Sequence edits in a 73-residue minibinder against a flavodoxin-like domain-containing protein

The target was a flavodoxin-like domain-containing protein from Bacilli.

Target sequence: MNNIAVIYQSHYGTTQKYAEWIAQALDADLLNRKKVSVSDLSQYDMIIYGGGLYAGGLLGIDLVSKSKFKHLVVFTVGLADPKLMDYAEIMAKAFQNQAYQPDQVYHFRGGIDYPKLSFLHRSLMTLLKKTVEKKSDSEISAEGKAILETYGQKVDFIDKEVLIPLLTYVKEILA

Starting binder sequence: NSSEELEAAKEEFEKLLAEVLSEEDSEETLKKIIDLLKKVMKAAKNNPEAKKVFDEMVERAMKSILVVINEMQ

Co-folded model of the target and the binder:
Amino acid sequence: MNNIAVIYQSHYGTTQKYAEWIAQALDADLLNRKKVSVSDLSQYDMIIYGGGLYAGGLLGIDLVSKSKFKHLVVFTVGLADPKLMDYAEIMAKAFQNQAYQPDQVYHFRGGIDYPKLSFLHRSLMTLLKKTVEKKSDSEISAEGKAILETYGQKVDFIDKEVLIPLLTYVKEILA
Amino acid sequence: NSSEELEAAKEEFEKLLAEVLSEEDSEETLKKIIDLLKKVMKAAKNNPEAKKVFDEMVERAMKSILVVINEMQ
């Protein structure tokens, strides 16, 4: 019986899928970020927070970035290839207080189902794609490359094998 | 297309992106984002300052919209 919480922001998506697999593998509580407060977290030995990446950081990260926990692991989910991303600025914005740094951070890749996009989402993606494809390869950001790579497709980069380092770390720390 | 107008466009764009990242991604907000991008794109054809602003807005839009789309899966 491990006192582990895996927290994700709701609306399903690939972040929730990774969170569900982690919670099942660790026999952890699975919590919806929108339904918990920091006071609900004091009982846990380990907090594992999963957040989607955006320009200003990670969605919902303020739940875990302003308090000290016994152990904090963070994972991110995004469409861009983690090998092409530079996460330093995003993580610095998310964890400004050095006393509240996560033990480990892991970066995972999500997916996109282009046929399910609304008309306005498609219109925006078309505008972005047309802008990006005019740039030289060296000028295209990791996000831009992800748009070009996946445009018009249903792509699922979700991979259970990327969880192994996270699961290994948690089991070793709590052993 | 003055420097003041471009800064106002950037500020409005950041506000719209914050709205799309909140919990309710409305059609009206998406339409405003698209319209503002198109407006600055037209200015960028003949104005290097507007071109820089447009490129910045595109990058911010990509980072924000990809997280919304990824969480819709």

Every structure and every effect on binding described here was computed by prediction at the binding interface; none was measured in a laboratory.

The first candidate carried the edits L37T, M62R, I65M and L66N. In the starting binder, Leu37 on helix 2 packed on the target's Leu127. On helix 3, Met62 lay against Leu128, Val132, Glu143, Gly144 and Ile147, Ile65 met His121 and Leu124, and Leu66 sat among Leu79, Glu143 and Ile147. Together the edits were predicted to weaken binding greatly, and the starting binder remained the best design so far. The predicted placement was too uncertain for any new contacts to be read. One plausible reason is that three of the edits put polar or charged groups where the target offered mostly greasy side chains.

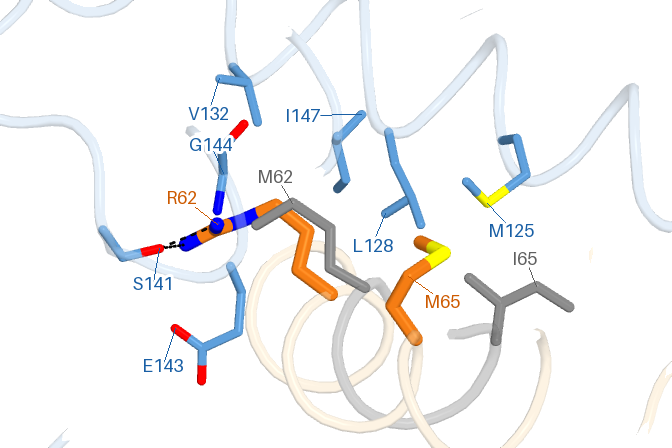
Close-up of M62R and I65M, with the old side chains in gray, the new ones in orange and target residues including Leu128, Val132 and Ile147 in blue. Throughout, dashed lines are the polar contacts of just the one model drawn; the text counts only contacts that most of the models share.

The second candidate combined L21F, L37I, E59M and M62R. Leu21 on helix 1 packed on the target's Tyr54 and Leu59, while Glu59 on helix 3 formed a salt bridge with Lys135 and a hydrogen bond to Ser141, despite lying near the like-charged Glu143. Leu37 and Met62 had the contacts already described. This candidate, too, was predicted to weaken binding by a large margin, and it was set aside. Phe21 and Ile37 kept their predecessors' contacts, but Met59 made no steady ones, and Arg62 came close to Lys135. Charge probably mattered: the binder lost a negative partner for Lys135 and placed a positive group nearby.

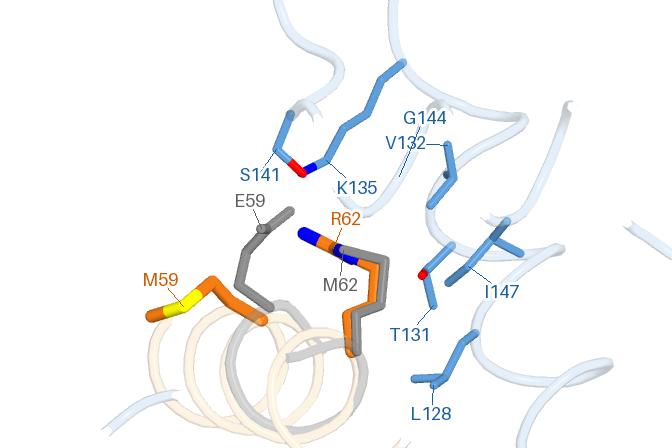
Close-up of M62R and E59M, with target residues including Val132, Lys135 and Ser141.

Next came E27S, K31R, I33E and E71Q. On helix 2, Glu27 packed on the target's Leu120, Lys31 made only slight contact with it, and Ile33 packed on Leu124. Glu71, near the end of helix 3, hydrogen-bonded to Thr15. Binding was predicted to stay about the same, so the best design so far did not change. Ser27 and Glu33 kept only faint contact with Leu120 and Leu124, Arg31 was no closer than Lys31, and Gln71 lay loosely among Tyr12, Thr14 and their neighbors. The contacts do not explain why these losses cost so little.

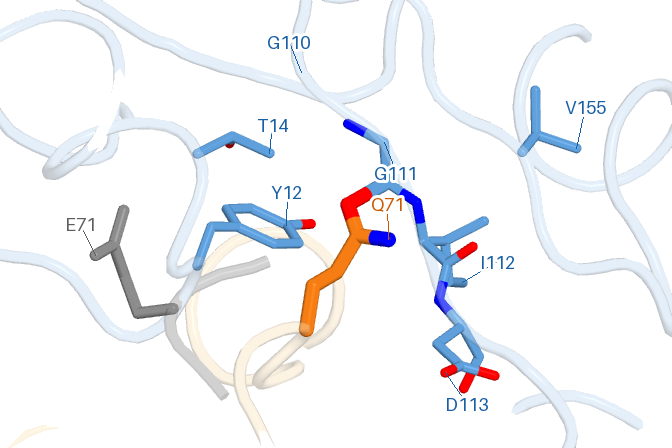
Close-up of E71Q, the old binder laid onto the new pose, with target residues including Tyr12, Thr14 and Gly111.

The next candidate brought together L21V, I69V, N70T and E71Q. Leu21 packed on the target's Tyr54 and Leu59, and Ile69 on Ile112, Leu117 and Met125. Asn70 hydrogen-bonded to Thr14 and to the backbone of Gly111, and Glu71 to Thr15. The set was predicted to strengthen binding and became the best design so far. Val21 held both of its contacts, and Val69 lost only Met125. Thr70 still bonded to the backbone of Gly111, while its own backbone now bonded to Thr14. Gln71 kept the bond to Thr15 and added packing on Tyr12. The backbones of Ser22 and Glu23 also gained hydrogen bonds to His11. Gln may suit position 71 because it is polar without being charged, but no single edit can be credited.

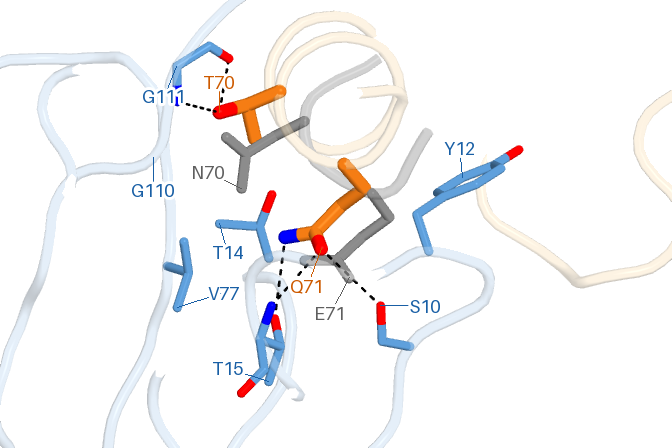
Close-up of E71Q and N70T, with target residues including Tyr12, Thr14, Thr15 and Gly111.

From this new sequence, a candidate was made with R60S, M62Y and L66R, all on helix 3. Arg60 packed on the target's Ala55 but sat near the like-charged Lys93. Met62 kept its five contacts, and Leu66 touched Leu79, Met125, Glu143 and Ile147. The edits were predicted to weaken binding greatly and were not kept. Tyr62 retained all of Met62's contacts, and Arg66 even formed a salt bridge with Glu143, but it lost Met125 and Ile147. A charged side chain was probably a poor exchange for Leu's greasy packing there.

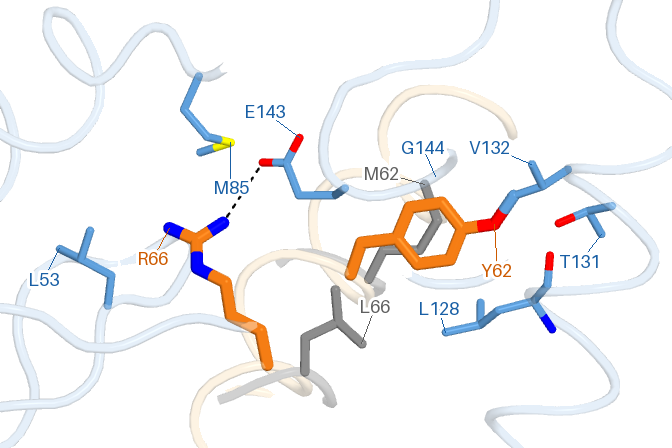
Close-up of M62Y and L66R, with target residues including Leu128, Val132 and Glu143.

A18V, F54N and K63R were then tried together. Ala18 on helix 1 made only slight contact with the target's Tyr54, and Phe54 at the start of helix 3 packed on Thr131. Lys63 packed on Ala55 and Ile90 and formed a salt bridge with Glu143. The candidate was predicted to leave binding about unchanged, so it was not carried forward. Val18 now packed on Tyr54, whereas Asn54 lost steady contact with the target. Arg63 kept the salt bridge and also reached Tyr54, as might be expected of a longer side chain with the same charge.

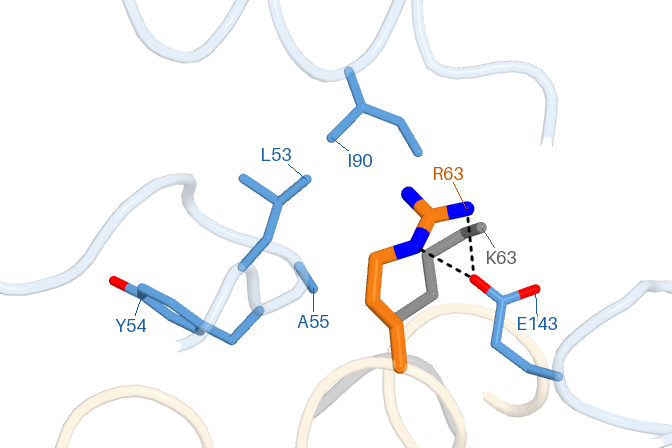
Close-up of K63R, with target residues including Tyr54, Ala55, Ile90 and Glu143.

Another candidate joined K31F, M62Y and T70N. Lys31 now packed on the target's Leu120, Met62 had its usual five partners, and Thr70 bonded to Thr14 and to the backbone of Gly111. A large weakening of binding was predicted, and the best design so far stood. Phe31 still packed on Leu120. Tyr62 gained a hydrogen bond to Ser141 but lost Leu128, and Asn70 kept bonds to both Thr14 and Gly111. Salt bridging and packing between Glu23 and Lys34 disappeared. These changes look too modest to account for so large an effect.

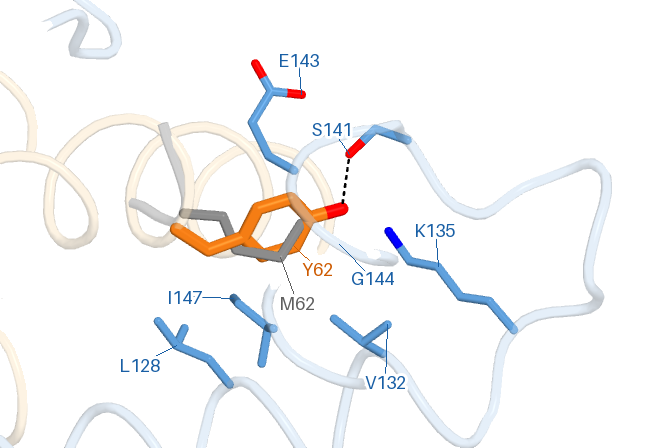
Close-up of M62Y, with target residues including Leu128, Val132, Ser141 and Glu143.

L17Y, E24P and M72V formed the following candidate. Leu17 on helix 1 barely met the target's Tyr54, and Glu24, in the loop after that helix, barely met His11. Met72 at the end of helix 3 packed on Leu117 and His121. Binding was predicted to weaken plainly, and the edits were dropped. Tyr17 bonded to the backbone of Ala55, and the backbone of Pro24 bonded to His121, but Ser22 and Glu23 lost their bonds to His11. Val72 kept only slight contact with Tyr12, perhaps because Val is shorter than Met.

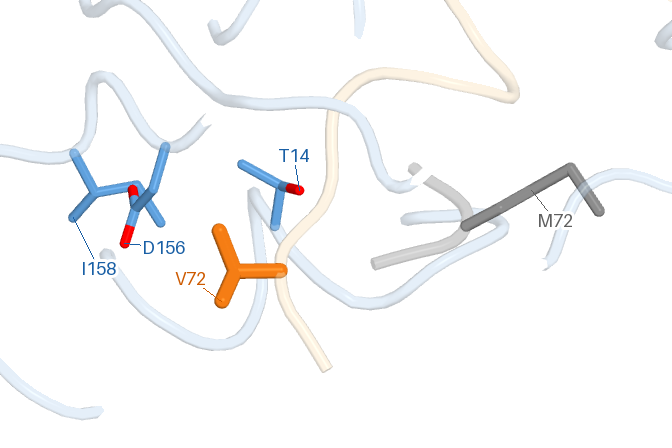
Close-up of M72V, the old binder laid onto the new pose, with target residues Thr14, Asp156 and Ile158.

The next set was A18K, E24P and K63R. Ala18 and Glu24 again had only faint contact with the target's Tyr54 and His11, respectively, and Lys63 packed on Ala55 and Ile90 while pairing with Glu143. This candidate was predicted to strengthen binding and became the best design so far. Lys18 packed on Tyr54, Pro24 packed on His11 while its backbone bonded to His121, and Arg63 kept the salt bridge and added Tyr54. Thr70 also gained packing on Val77 and Leu79, although the backbone bonds from Ser22 and Glu23 to His11 were lost. The longer side chain at position 18 may have helped by reaching Tyr54. The share owed to each edit is unknown, since E24P and K63R had each appeared earlier in groups without a gain.

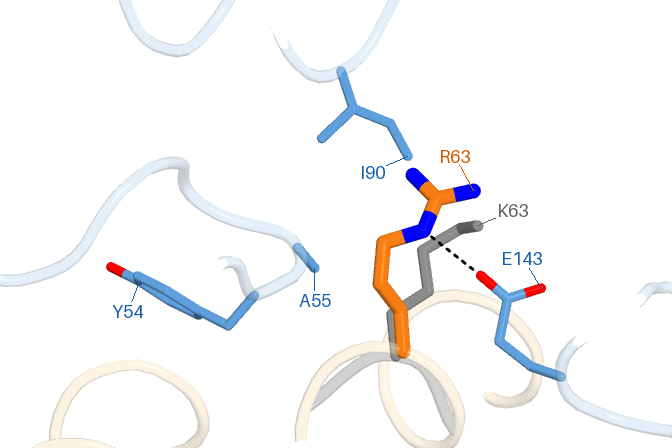
Close-up of K63R, with target residues Tyr54, Ala55, Ile90 and Glu143.

K18R, I33E, E59R and Q71M were tested on this updated sequence. Lys18 packed on the target's Tyr54, Ile33 on Leu124, and Glu59 bound Lys135 and Ser141. Gln71 packed on Tyr12 and formed hydrogen bonds with Gly13, Thr14 and Thr15. The group was predicted to weaken binding, and the previous sequence was retained. Arg18 still packed on Tyr54, but Glu33 barely met Leu124, and neither Arg59 nor Met71 had steady target contact. Part of the loss may be that Met cannot replace the hydrogen bonds of Gln's side chain.

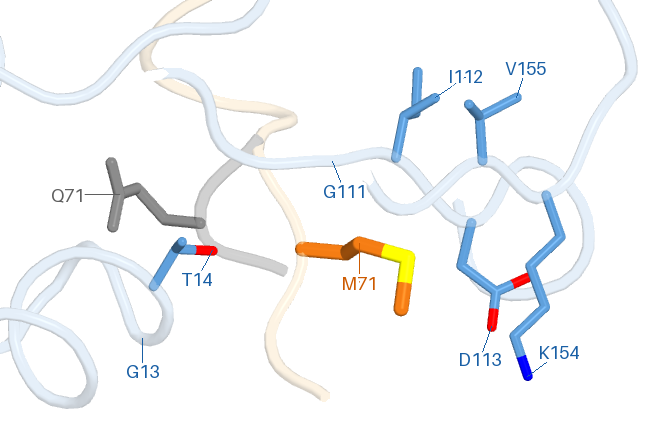
Close-up of Q71M, with target residues including Gly13, Thr14, Gly111 and Asp113.

The candidate after that held L17M, V58A, L66Y and Q71I. Leu17 made slight contact with the target's Tyr54 and Ala55, and Val58 packed on Thr131. Leu66 touched Leu79, Met125, Glu143 and Ile147, and Gln71 had its bonds to Gly13, Thr14 and Thr15. Binding was predicted to weaken greatly, so none of the four was kept. The binder shifted on the target. Ala58 still met Thr131, Tyr66 packed on Met85 and Glu143, Ile71 packed on Leu59, and Met17 lost steady contact. Ile's inability to hydrogen-bond through its side chain may have contributed, though the shift obscures each edit's part.

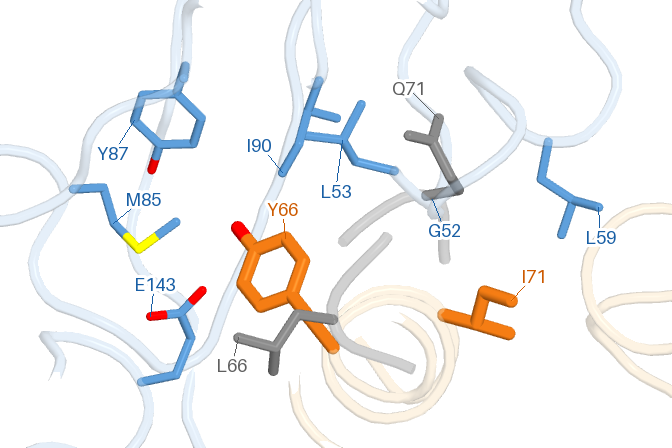
Close-up of Q71I and L66Y, the old binder laid onto the new pose, with target residues including Leu59, Met85 and Glu143.

E27Q, L30A, L66I and V67R came next. Glu27 and Leu30 on helix 2 both packed on the target's Leu120, and Leu30 also met His121. Leu66 had its four partners, and Val67 packed on Tyr12 and Gly52. A large weakening was predicted, leaving the best design so far in place. Gln27 gained a hydrogen bond to Ser118, and Arg67 bonded to Thr15 and to the backbones of Gly51 and Val77. Ile66 lost only Met125, but Ala30 barely touched its old partners, as its small size would suggest. The new hydrogen bonds evidently did not offset the losses in the prediction.

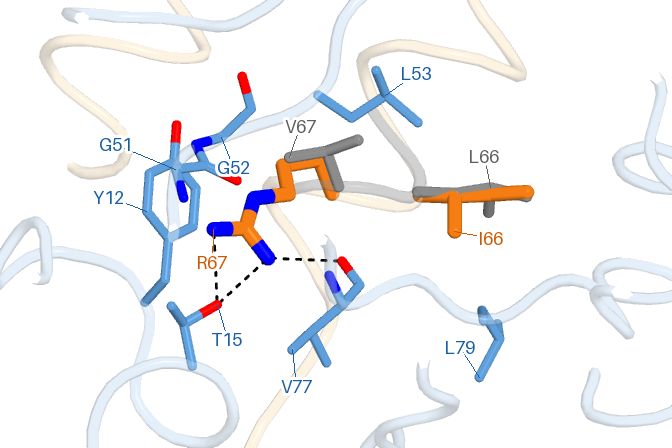
Close-up of L66I and V67R, with target residues including Thr15, Gly51, Val77 and Leu79.

V21L, K38Q and R60W followed. Val21 packed on the target's Tyr54 and Leu59, and its backbone bonded to Tyr12. Lys38 on helix 2 barely met Leu127, and Arg60 packed on Ala55 and bonded to its backbone. The candidate was predicted to weaken binding and was rejected. Leu21 kept Tyr54 alone, Gln38 changed little, and Trp60 packed on Ala55 without the hydrogen bond. The larger side chain at position 21 may have fitted less well, although the edits were not separated.

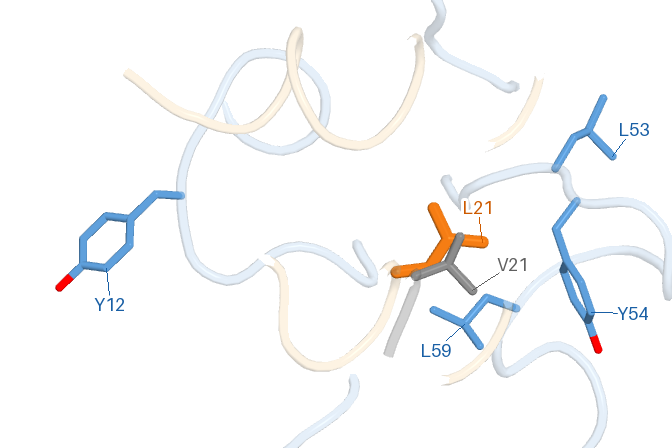
Close-up of V21L, with target residues Tyr12, Leu53, Tyr54 and Leu59.

A further candidate contained P24S, L30N, F54Y and R60V. Pro24 packed on the target's His11 while its backbone bonded to His121, Leu30 packed on Leu120 and His121, Phe54 met Thr131, and Arg60 held Ala55. Binding was predicted to become weaker, and the edits were not adopted. Ser24 lost steady contact, Asn30 kept only Leu120, and Val60 kept its packing but not its hydrogen bond. Tyr54 of the binder gained a hydrogen bond to Thr131. Polar Asn was probably a poorer match than Leu for the target's Leu120.

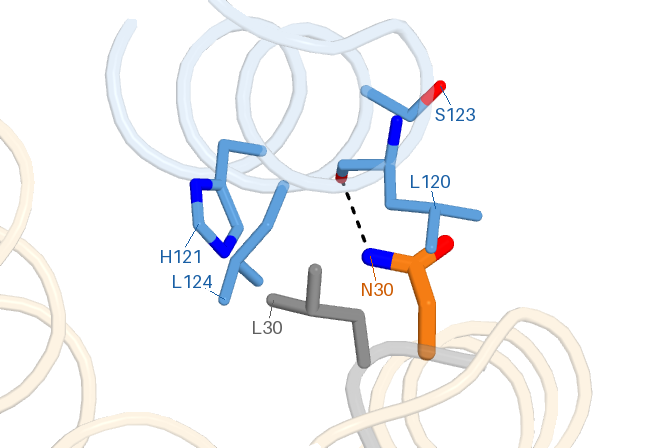
Close-up of L30N, with target residues Leu120, His121, Ser123 and Leu124.

K31E, L37Q, R63E and Q71F made up the next candidate. Lys31 packed on the target's Leu120 and Leu37 on Leu127. Arg63 paired with Glu143 and packed on Tyr54, Ala55 and Ile90, while Gln71 held its hydrogen bonds near Thr14 and Thr15. The prediction was a large weakening, and the best design so far was unchanged. The binder shifted. Glu31 and Gln37 kept their packing, Phe71 moved against His11, Leu59 and His121, and Glu63 barely touched Ala55. Reversing the charge at position 63 probably hurt, because Glu would be repelled by the target's Glu143.

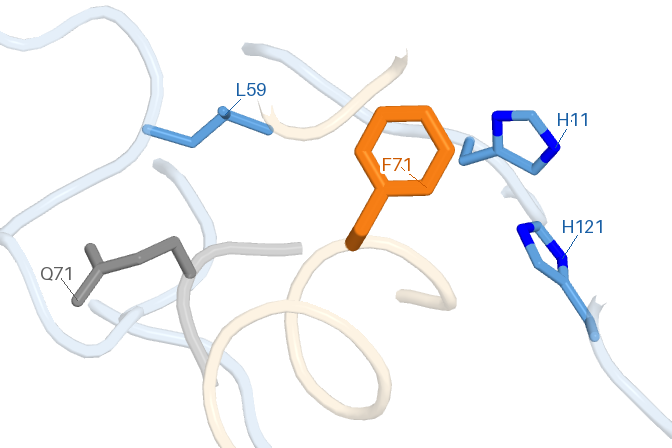
Close-up of Q71F, the old binder laid onto the new pose, with target residues His11, Leu59 and His121.

V58S, E59N, L66K and T70Q, all on helix 3, were combined next. Val58 packed on the target's Thr131, Glu59 bound Lys135 and Ser141, and Leu66 had its four partners. Thr70 packed on Val77, Gly78 and Leu79 and bonded to Thr14 and Gly111. Binding was predicted to weaken greatly, and the group was discarded. The binder shifted again: Ser58 and Lys66 made only slight contacts, Asn59 kept Ser141 but not Lys135, and Gln70 packed on Lys154 instead. Asn's lack of charge fits the lost salt bridge, but that alone cannot explain the whole result.

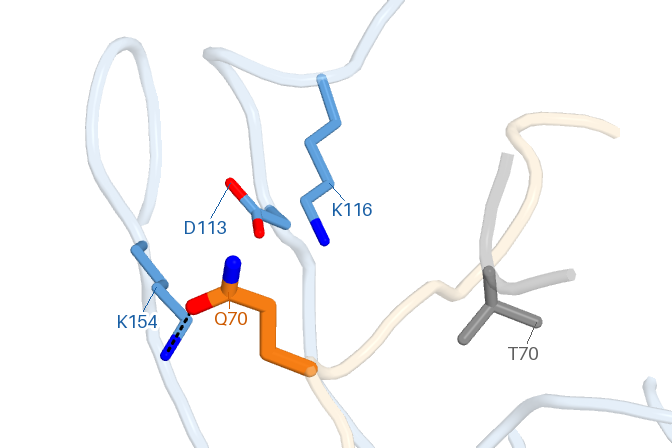
Close-up of T70Q, the old binder laid onto the new pose, with target residues Asp113, Lys116 and Lys154.

K18E, I34V and L66V were also tried together. Lys18 packed on the target's Tyr54, Ile34 on Ser123 and Leu124, and Leu66 on Leu79, Met125, Glu143 and Ile147. The candidate was predicted to weaken binding by a large margin, so it did not replace the best design so far. Glu18 packed on Tyr54 and gained a hydrogen bond to it, Val34 kept only Leu124, and Val66 kept only Leu79. Shorter side chains at positions 34 and 66 probably gave up useful packing.

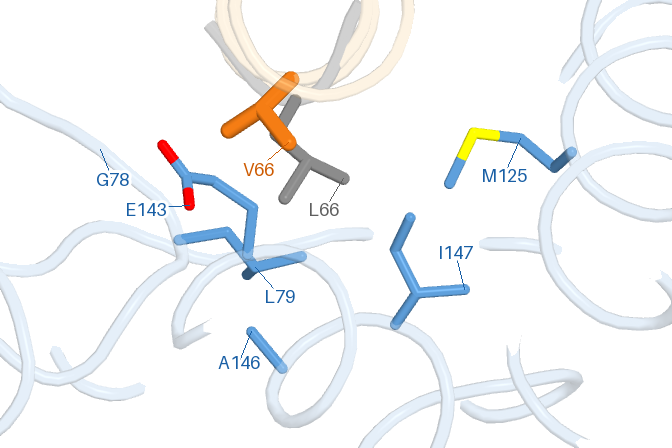
Close-up of L66V, with target residues including Leu79, Met125, Glu143 and Ile147.

The best design overall was therefore the one that joined L21V, I69V, N70T and E71Q with A18K, E24P and K63R. Compared with the starting binder, it was predicted to bind far more strongly.

Final binder sequence: NSSEELEAAKEEFEKLLKEVVSEPDSEETLKKIIDLLKKVMKAAKNNPEAKKVFDEMVERAMRSILVVVTQMQ

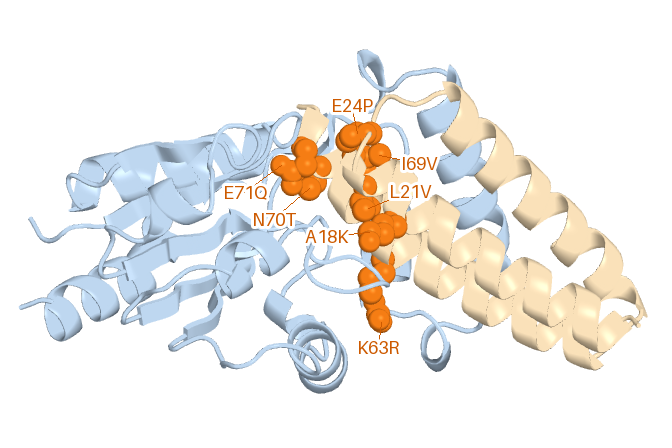
The whole final complex, with the target in pale blue, the binder in pale orange and the side chains that differ from the start as orange spheres.

Taken together, the predictions favored a binder whose third helix carried most of the interface. Leu66 and Met62 formed its greasy center, against the target's Leu79, Met125, Leu128, Val132 and Ile147. Every candidate that changed either one was predicted to be much weaker, whether the new side chain was charged, polar, aromatic or merely shorter, though always alongside other edits. On helix 2, Leu30, Ile34 and Leu37 supplied greasy packing on Leu120, Leu124 and Leu127, and groups that altered them also lost ground.

Around that center, charge had to match. The predictions favored a negative side chain at position 59, facing Lys135, and a positive one at position 63, facing Glu143. Near Thr14 and Thr15, they favored Gln71, with greasy replacements appearing only in weaker candidates, and Thr70 over Asn or Gln. At the edge, Lys18 and the compact Val21 suited Tyr54, and Pro24 suited His11, though each gained favor only as part of a group. What to avoid, on this evidence, is charge within the greasy center, like charges facing Lys135 or Glu143, and the assumption that an added hydrogen bond will repay lost packing.